The starting design was a 115-residue nanobody (VHH), modelled against the strands and C-terminal loop of an acylphosphatase from a Saprospiraceae bacterium.

Starting nanobody: QVQLVESGGGLVQAGGSLRLSCAASGFTSSPKLMAWYRQAPGKEREWVAAIIPLSGELKYADSVKGRFTISRDNAKNTVYLQMNSLKPEDTAVYYCYVLSSRQYWGQGTQVTVSA

Target: MKLKGCYWKIRGKVQGVWYRASAKQEADRLGLRGHVNNEPDGSVCISVYGNAEDIKKFKVWCWNGPLNAMVESIEEEELPFIVLSDFAIHK

This is the structural model for those sequences.
Amino acid sequence: MKLKGCYWKIRGKVQGVWYRASAKQEADRLGLRGHVNNEPDGSVCISVYGNAEDIKKFKVWCWNGPLNAMVESIEEEELPFIVLSDFAIHK
Amino acid sequence: QVQLVESGGGLVQAGGSLRLSCAASGFTSSPKLMAWYRQAPGKEREWVAAIIPLSGELKYADSVKGRFTISRDNAKNTVYLQMNSLKPEDTAVYYCYVLSSRQYWGQGTQVTVSA
């Protein structure tokens, strides 16, 4: 299985709708590690590391998000893989 | 403008030590990850050591545990990699890396370990 990292900048109605907490739940379920935070410009940013197939599943989830989210775009950049201990919410 | 400037590479005999430095400047948001990666000829770039600033956790690749130590000088905004008990297998270009609002790479510094 190929291990990789991805960085996503997620725009839309994505703050104040429990996006970060829900993203952590889904990342934990998929065995993925990384970070999620809100940005001052209203976006949510995610760094995610793990199995490439599970990252694909997580991206599909990120396009949907929690019930009250409305995702308009996801910008993606490839990250070099690293072993992290958890998937953490940053402010 | 974010800048990462590495120094401290060179030629050293097996069993020797080197200390790499990475001077970091221009950041407007807190780093999520500060790390060293390395790339040997013909191989993929691989993770060596990292600091997770939020928790203070230090992480090391299995191949360097017990020999390398990553550290940070917040006052000078500098990240270090102390490399002890160097082996020919450690020969590579070493890159400073920071993930904050975006990912940033240094230019790399060559480390060559001779038998």
């Amino acid at each position: 299985m190929k291990l990789k990292g991805c960085y996503w900048k997620i725009r839309g109605k994505v703050q104040g709708v429990w996006y970060r907490a829900s993203a952590k739940q889904e990342a934990d379920r998929l065995g993925l590690r990384g970070h999620v935070n809100n940005e001052p410009d209203g976006s949510v940013c995610i760094s995610v590391y793990g199995n490439a197939e599970d990252i694909k599943k997580f991206k599909v989830w990120c396009w949907n998000g929690p019930l009250n989210a409305m995702v308009e775009s996801i910008e993606e950049e490839e990250l070099p893989f690293i072993v992290l201990s958890d998937f953490a919410i940053h402010k | 403008q974010v800048q990462l400037v590495e120094s401290g590479g060179g030629l050293v005999q097996a069993g020797g030590s080197l200390r790499l430095s990475c001077a970091a400047s221009g950041f407007t948001s807190s780093p999520k990850l500060m790390a060293w990666y390395r790339q040997a000829p013909g191989k993929e770039r691989e993770w060596v050591a990292a600091i997770i600033p939020l928790s203070g956790e230090l992480k090391y690749a299995d191949s360097v545990k017990g020999r390398f130590t990553i550290s940070r000088d917040n006052a000078k905004n500098t990240v270090y990699l102390q490399m002890n008990s160097l082996k020919p297998e450690d020969t590579a270009v070493y890159y400073c890396y920071v993930l904050s609002s975006r990912q940033y790479w240094g230019q790399g510094t060559q480390v060559t370990v001779s038998a």

Every structure here, and every verdict on whether an edit helped, hurt or left binding unchanged, was computed rather than measured. Residues are numbered sequentially along each chain, with no antibody numbering scheme.

The nanobody used all three binding loops (CDRs) and part of its framework. Framework residues Tyr37, Trp47 and Trp105, together with Leu33, Tyr97 and Leu99 from the loops, covered a hydrophobic stretch of the target from Leu79 to Val83. In CDR1, Lys32 lay against target His35 and His90 and hydrogen-bonded to Asn37. CDR2 reached target Val83, Leu84, Ser85 and His90, while CDR3 made hydrogen bonds to target Tyr7, Glu77 and the backbone of Glu78. This design served as the first running best.

The first candidate, Leu54Ile + Lys59Asp + Ser100Tyr, scored far below the start. Binder Leu54 had rested on target His90 and Lys59 on Val83 and Leu84, while Ser100 only grazed Tyr7. The edited nanobody could not be placed reliably, so its contacts are unknown. A short, charged aspartate may be a poor substitute for lysine's long carbon chain beside hydrophobic residues, but any of the three edits could have been responsible.

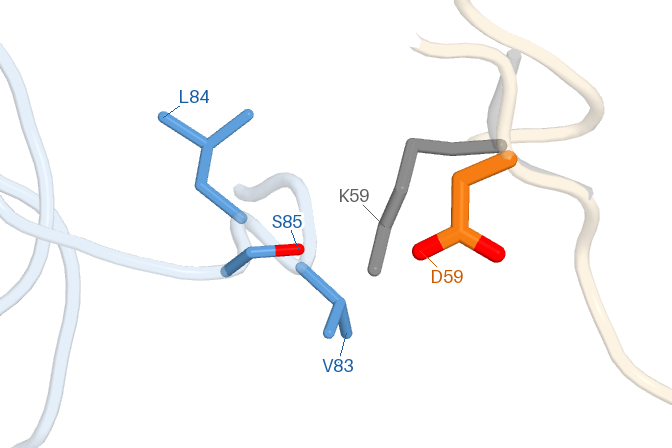
Lys59Asp, overlaid on the earlier pose near target Val83, Leu84 and Ser85, with the old side chain gray, the new one orange and target residues blue. Throughout, dashed lines are the polar contacts of just the one model drawn; the discussion ignores those that don't recur across predictions.

Ile52Ser + Leu54Asp + Arg102Ile was predicted to bind much worse than the start. Of the original binder residues, only Leu54 made firm contact, with target His90. Ile52 brushed target Leu84, and Arg102 brushed Tyr7 and Glu77. No dependable pose emerged. Making two hydrophobic CDR2 residues polar and removing a positive charge near a glutamate are both plausible costs.

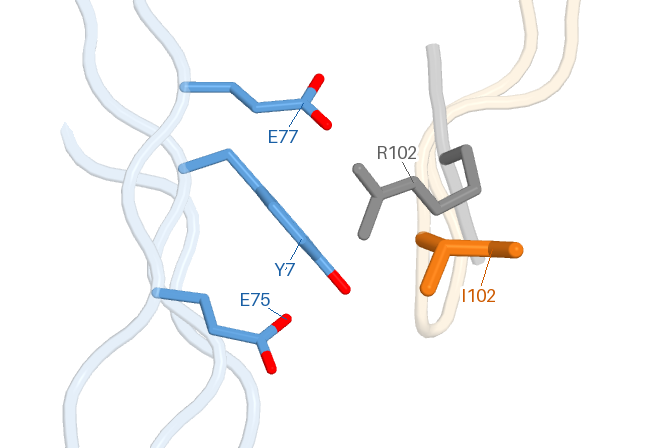
Arg102Ile beside target Tyr7, Glu75 and Glu77.

With Leu33Gly + Leu54Ala + Ser100Thr, the nanobody underperformed the start in silico by a wide margin. The edits cut back the binder leucines that met target Ile82 and His90, and altered a serine at the edge of target Tyr7. Again the placement was uncertain. Lost hydrophobic surface is a reasonable explanation, and glycine may also have loosened CDR1.

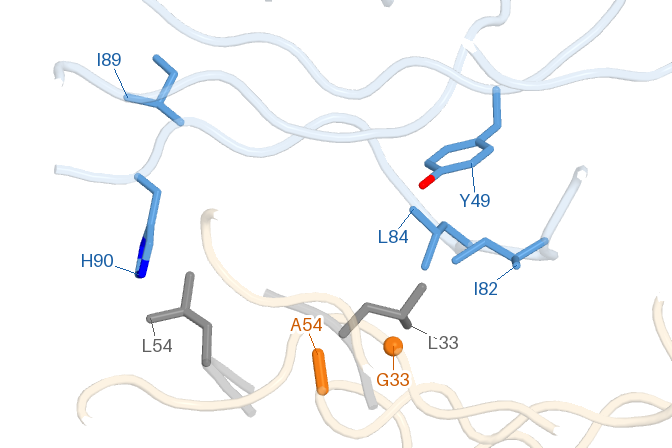
Leu33Gly and Leu54Ala, with target Tyr49, Ile82, Leu84, Ile89 and His90.

Next came Tyr97Phe alone, and the modelled interface improved. Without its hydroxyl, this CDR3 ring shifted its contact from target Pro80 to Leu79. Elsewhere, the backbone of binder Ser100 gained a hydrogen bond to target Tyr7, while Lys32 lost its bond to Asn37 and Gln103 stopped resting against Glu77. A nonpolar ring probably suited this hydrophobic patch better. The candidate became the running best.

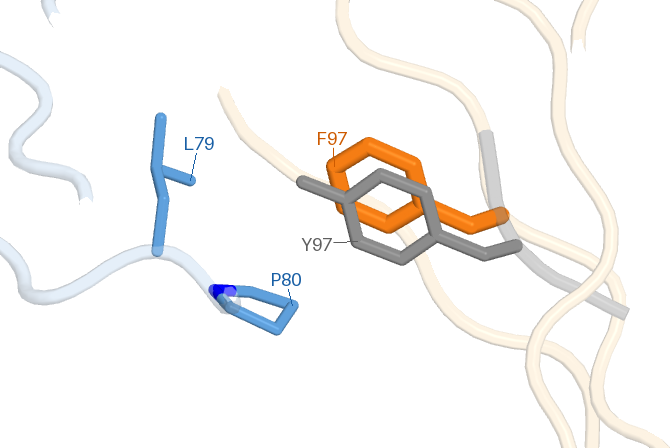
Tyr97Phe next to target Leu79 and Pro80.

Lys59Phe, made on that new background, scored far below it. The CDR2 lysine had been hydrogen-bonding to target Ser85, which a phenylalanine side chain cannot do. With no trustworthy pose for the candidate, however, the contacts cannot show whether that loss explains so large a drop in this setting.

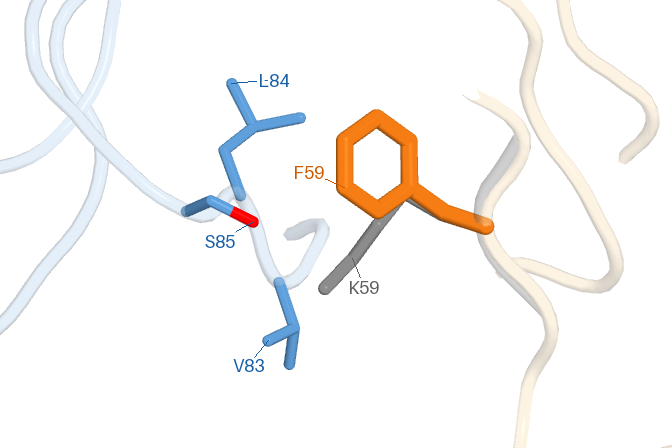
Lys59Phe, superimposed on the earlier pose beside target Val83, Leu84 and Ser85.

Arg102Lys was predicted to bind far worse than the running best. Both side chains at this CDR3 position carry a positive charge, and both made only glancing contact with target Tyr7. The contacts do not explain the result, though keeping the charge was evidently not enough.

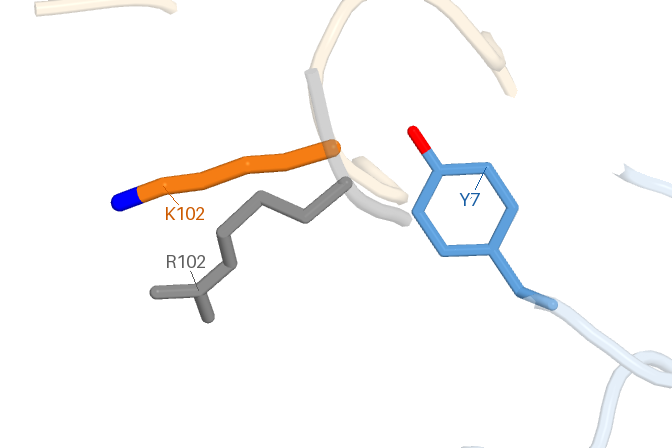
Arg102Lys near target Tyr7.

Under Ser29Thr + Ile52Leu + Ser101Ala, the modelled interface deteriorated sharply. Binder Ser29 had no regular partner, Ile52 leaned on target Leu84, and Ser101 hydrogen-bonded through its backbone to target Tyr7. Alanine could in principle keep a backbone bond, and leucine is about as hydrophobic as isoleucine. The candidate had no reliable pose, leaving the cause unresolved.

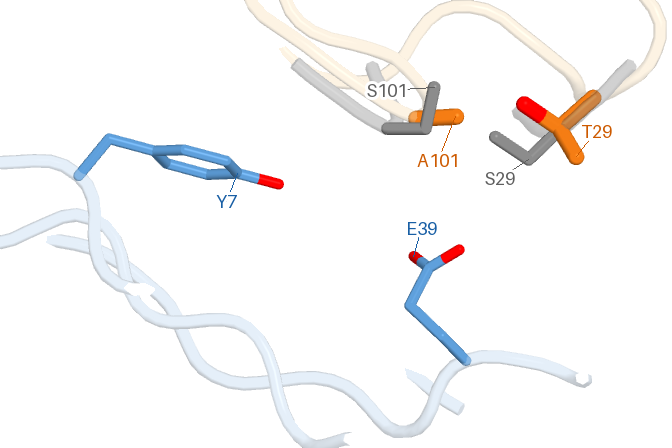
Ser101Ala and Ser29Thr, overlaid on the earlier pose with target Tyr7 and Glu39.

Ile52Val outperformed the running best in silico. Valine keeps isoleucine's branching next to the backbone but is one carbon smaller, and this CDR2 residue now only skimmed target Leu84. Binder Leu99 also lost its contact with target Leu79. Reduced contact does not account for a gain, although the smaller residue may have let the loop settle more comfortably. Val52 was carried forward with Phe97.

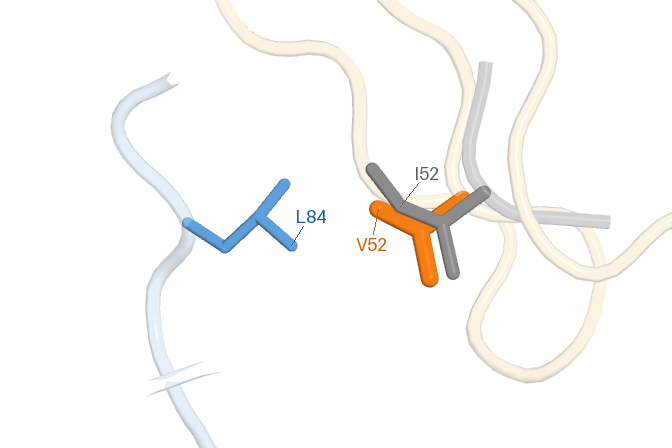
Ile52Val beside target Leu84.

Lys32Asn scored about level with the running best. The CDR1 lysine had lain against target His35, Asn37 and His90, whereas asparagine touched both histidines and hydrogen-bonded to them. Binder Leu99 regained target Leu79, but Ser101 lost its backbone bond to Tyr7, and binder Glu57 came close to the like charge of target Asp86. The gains and losses may have cancelled, and the running best stayed as it was.

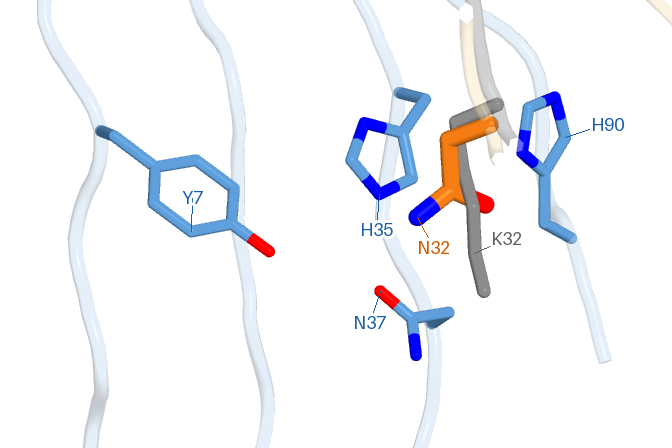
Lys32Asn among target Tyr7, His35, Asn37 and His90.

The combination Lys32Asn + Met34Leu + Leu54Tyr was predicted to bind better than the running best. Binder Asn32 again bonded to both target histidines, and Leu34 made no lasting target contact. In CDR2, Tyr54 extended the leucine's contact with target His90 to include Lys91. As before, binder Leu99 recovered Leu79 and Ser101 lost its bond to Tyr7.

Since Lys32Asn alone had been neutral, the gain seems to have needed at least one of the other edits. A broad aromatic ring suits a histidine and a lysine's carbon chain, but an internal effect of Leu34 cannot be excluded. All three edits were kept.

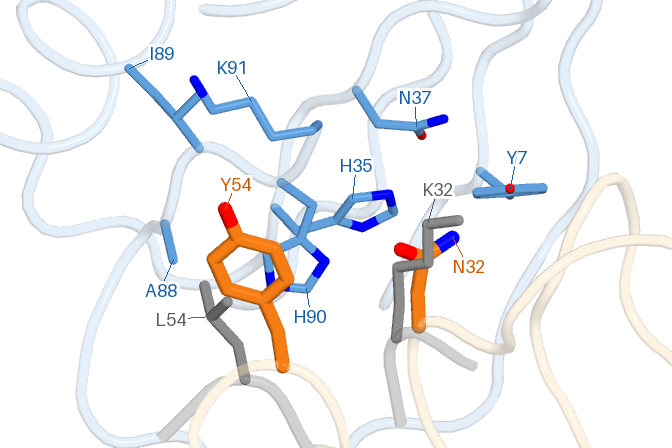
Lys32Asn and Leu54Tyr, with target Tyr7, His35, Asn37 and Ala88 through Lys91.

Ser30Thr + Lys59Phe + Ser101Pro scored above that design. Binder position 30 had no steady partner before or after. Phe59 gave up lysine's hydrogen bond to target Ser85 but lay against both Leu84 and Ser85. In CDR3, Pro101 nestled against target Tyr7, Glu39 and Cys45, which serine had hardly reached. Binder Asn32 gained a hydrogen bond to target Asn37, Phe97 met Pro80 and Arg102 met Tyr7, while Tyr7 lost its contact with binder Leu99 and its bond to the Ser100 backbone.

Proline may have both filled space and stiffened the loop, though no edit was isolated here. Lys59Phe had fared very badly alone on an earlier background, so its effect either depended on the surrounding sequence or was outweighed. This candidate became the running best.

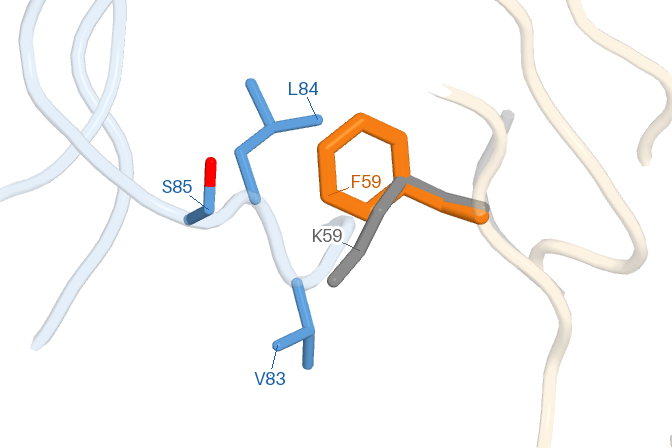
Lys59Phe alongside target Val83, Leu84 and Ser85.

Leu33Asp underperformed the running best heavily in silico. The CDR1 leucine had sat against target Ile82, and the aspartate version could not be positioned with confidence. Burying a carboxylate beside a hydrophobic side chain means stripping away its water for little return, which is the likely problem.

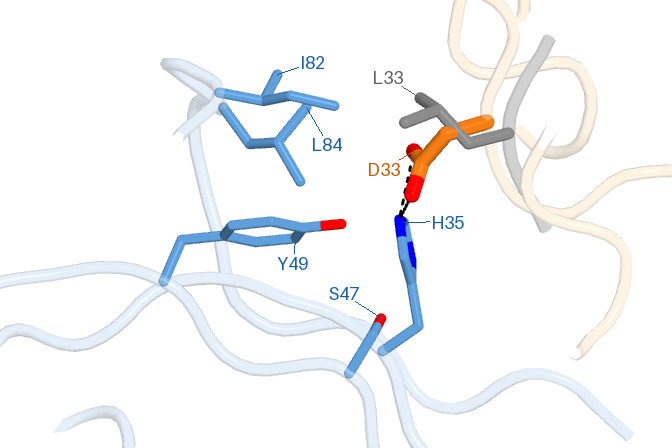
Leu33Asp, with target His35, Ser47, Tyr49, Ile82 and Leu84.

Tyr54Ala was predicted to bind worse than the running best. The alanine kept neither of the ring's contacts with target His90 and Lys91, and binder Phe97 came away from target Pro80. A new hydrogen bond from the binder's Thr30 backbone to His90 apparently did not compensate. This single edit supports the view that Tyr54 contributed to the modelled interface.

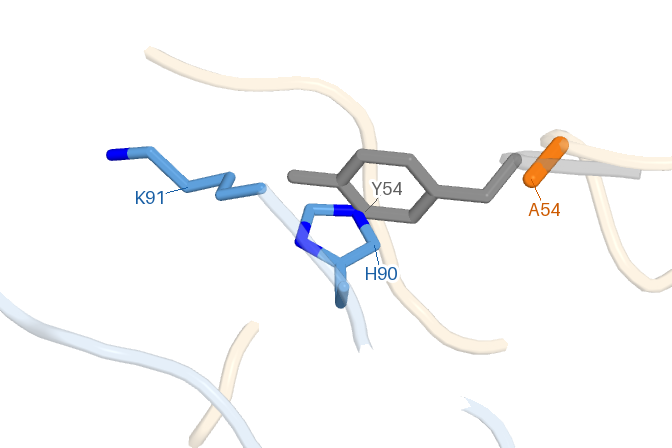
Tyr54Ala next to target His90 and Lys91.

Asn32Gln + Leu33Tyr + Phe59Tyr scored far below the running best. Binder Gln32 hydrogen-bonded to target His35 and His90, where asparagine had bonded to Asn37 and His90. Tyr33 kept target Ile82, added Tyr49 and Leu84, and bonded to Ser47 and the His35 backbone. Tyr59 retained the phenylalanine's contacts and added hydrogen bonds to target Ser85. Binder Tyr37 also gained a bond to the target's Phe81 backbone, and Arg102 a salt bridge to Glu75, while Glu57 lost its bond to Ser85 and Pro101 lost Cys45.

These richer contacts do not explain the fall. Larger side chains may have crowded the interface, and a buried hydrogen bond often merely replaces one made with water.

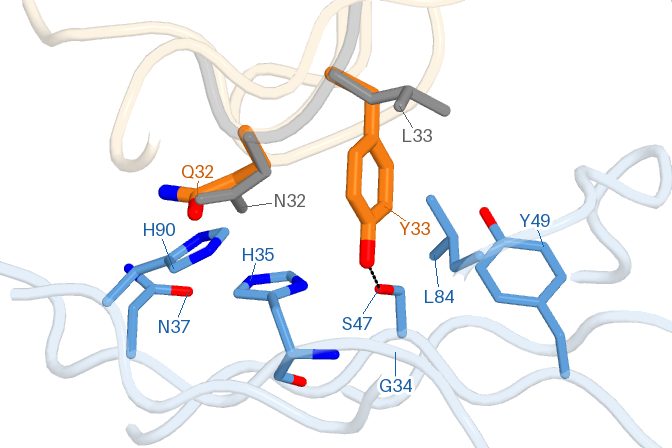
Leu33Tyr and Asn32Gln among target His35, Asn37, Ser47, Tyr49, Leu84 and His90.

With Asn32Val + Tyr54Phe + Pro101Leu, the modelled interface deteriorated greatly relative to the running best. Binder Val32 touched only target His35 and lost asparagine's hydrogen bonds. Phe54 held target His90 but not Lys91. Leu101 kept target Glu39 and bonded to Tyr7 through its backbone, but no longer fitted against Tyr7 or Cys45. Binder Leu99 and Ser100 recovered their Tyr7 interactions, while Arg102 left Tyr7 and Phe97 left Pro80. Each edited site gave something up, so the cost may have been shared.

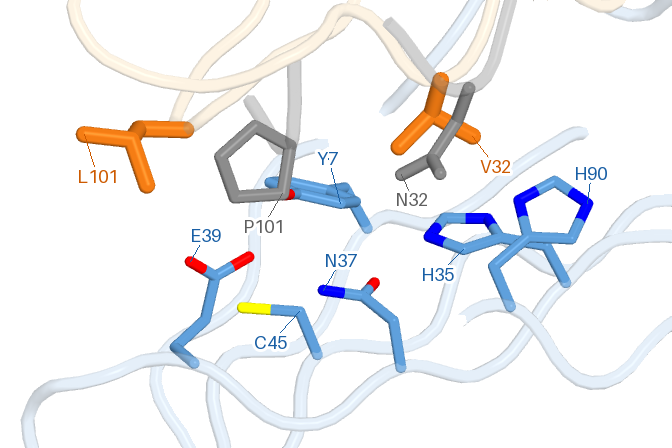
Asn32Val and Pro101Leu, with target Tyr7, His35, Asn37, Glu39, Cys45 and His90.

Tyr54Arg + Phe97Trp + Arg102Asn was predicted to bind much worse than the running best. No credible pose was found, so only the old contacts offer clues. Binder Arg54 would bring a positive charge toward target His90 and Lys91, Trp97 would add bulk at target Pro80, and Asn102 could not preserve the salt bridge to target Glu77 that arginine had made while leaning on Tyr7. These possible costs cannot be separated.

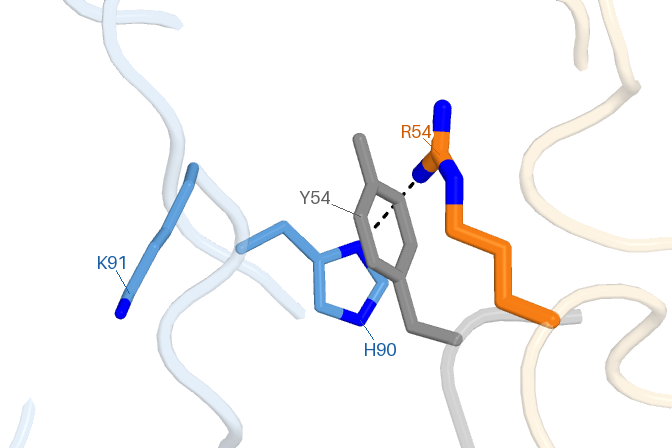
Tyr54Arg beside target His90 and Lys91.

The best design overall therefore carried Ser30Thr + Lys32Asn + Met34Leu + Ile52Val + Leu54Tyr + Lys59Phe + Tyr97Phe + Ser101Pro. It scored far above the start, and its interface was predicted with confidence.

Final nanobody: QVQLVESGGGLVQAGGSLRLSCAASGFTSTPNLLAWYRQAPGKEREWVAAIVPYSGELFYADSVKGRFTISRDNAKNTVYLQMNSLKPEDTAVYYCFVLSPRQYWGQGTQVTVSA

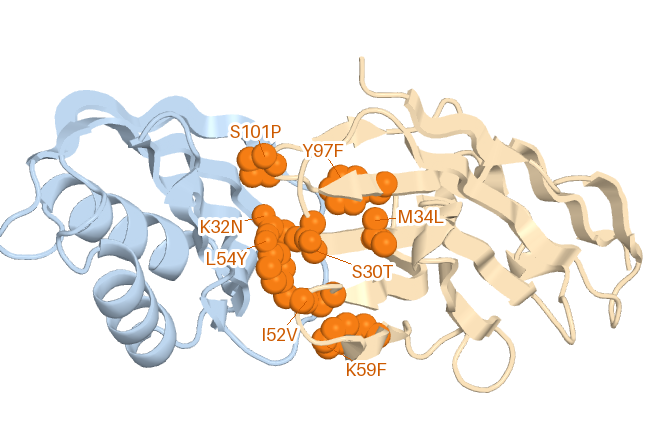
The whole final complex, with the target pale blue, the binder pale orange and side chains that differ from the start as orange spheres.

For this target, the predictions favor a hydrophobic binder surface over the stretch from Leu79 to Leu84. Binder Leu33, Phe97 and Leu99 supplied it along with framework Tyr37, Trp47 and Trp105, although Leu99 and the framework were never varied. Single edits favored phenylalanine over tyrosine at 97, valine over isoleucine at 52, tyrosine over alanine at 54 against target His90 and Lys91, and arginine over lysine at 102 near target Tyr7 and Glu77.

Other preferences rest on combined edits: a compact, hydrogen-bonding Asn32 among target His35, Asn37 and His90, a snug Pro101 against target Tyr7, Glu39 and Cys45, and Phe59 by target Leu84, which was accepted only alongside other changes. The unedited binder residues Glu57 and Gln103 added hydrogen bonds to target Ser85 and Glu77. The predictions argue against a negative charge at binder position 33, trimming 54 to alanine, replacing Arg102, and enlarging several side chains at once on the assumption that more contacts must make a better interface.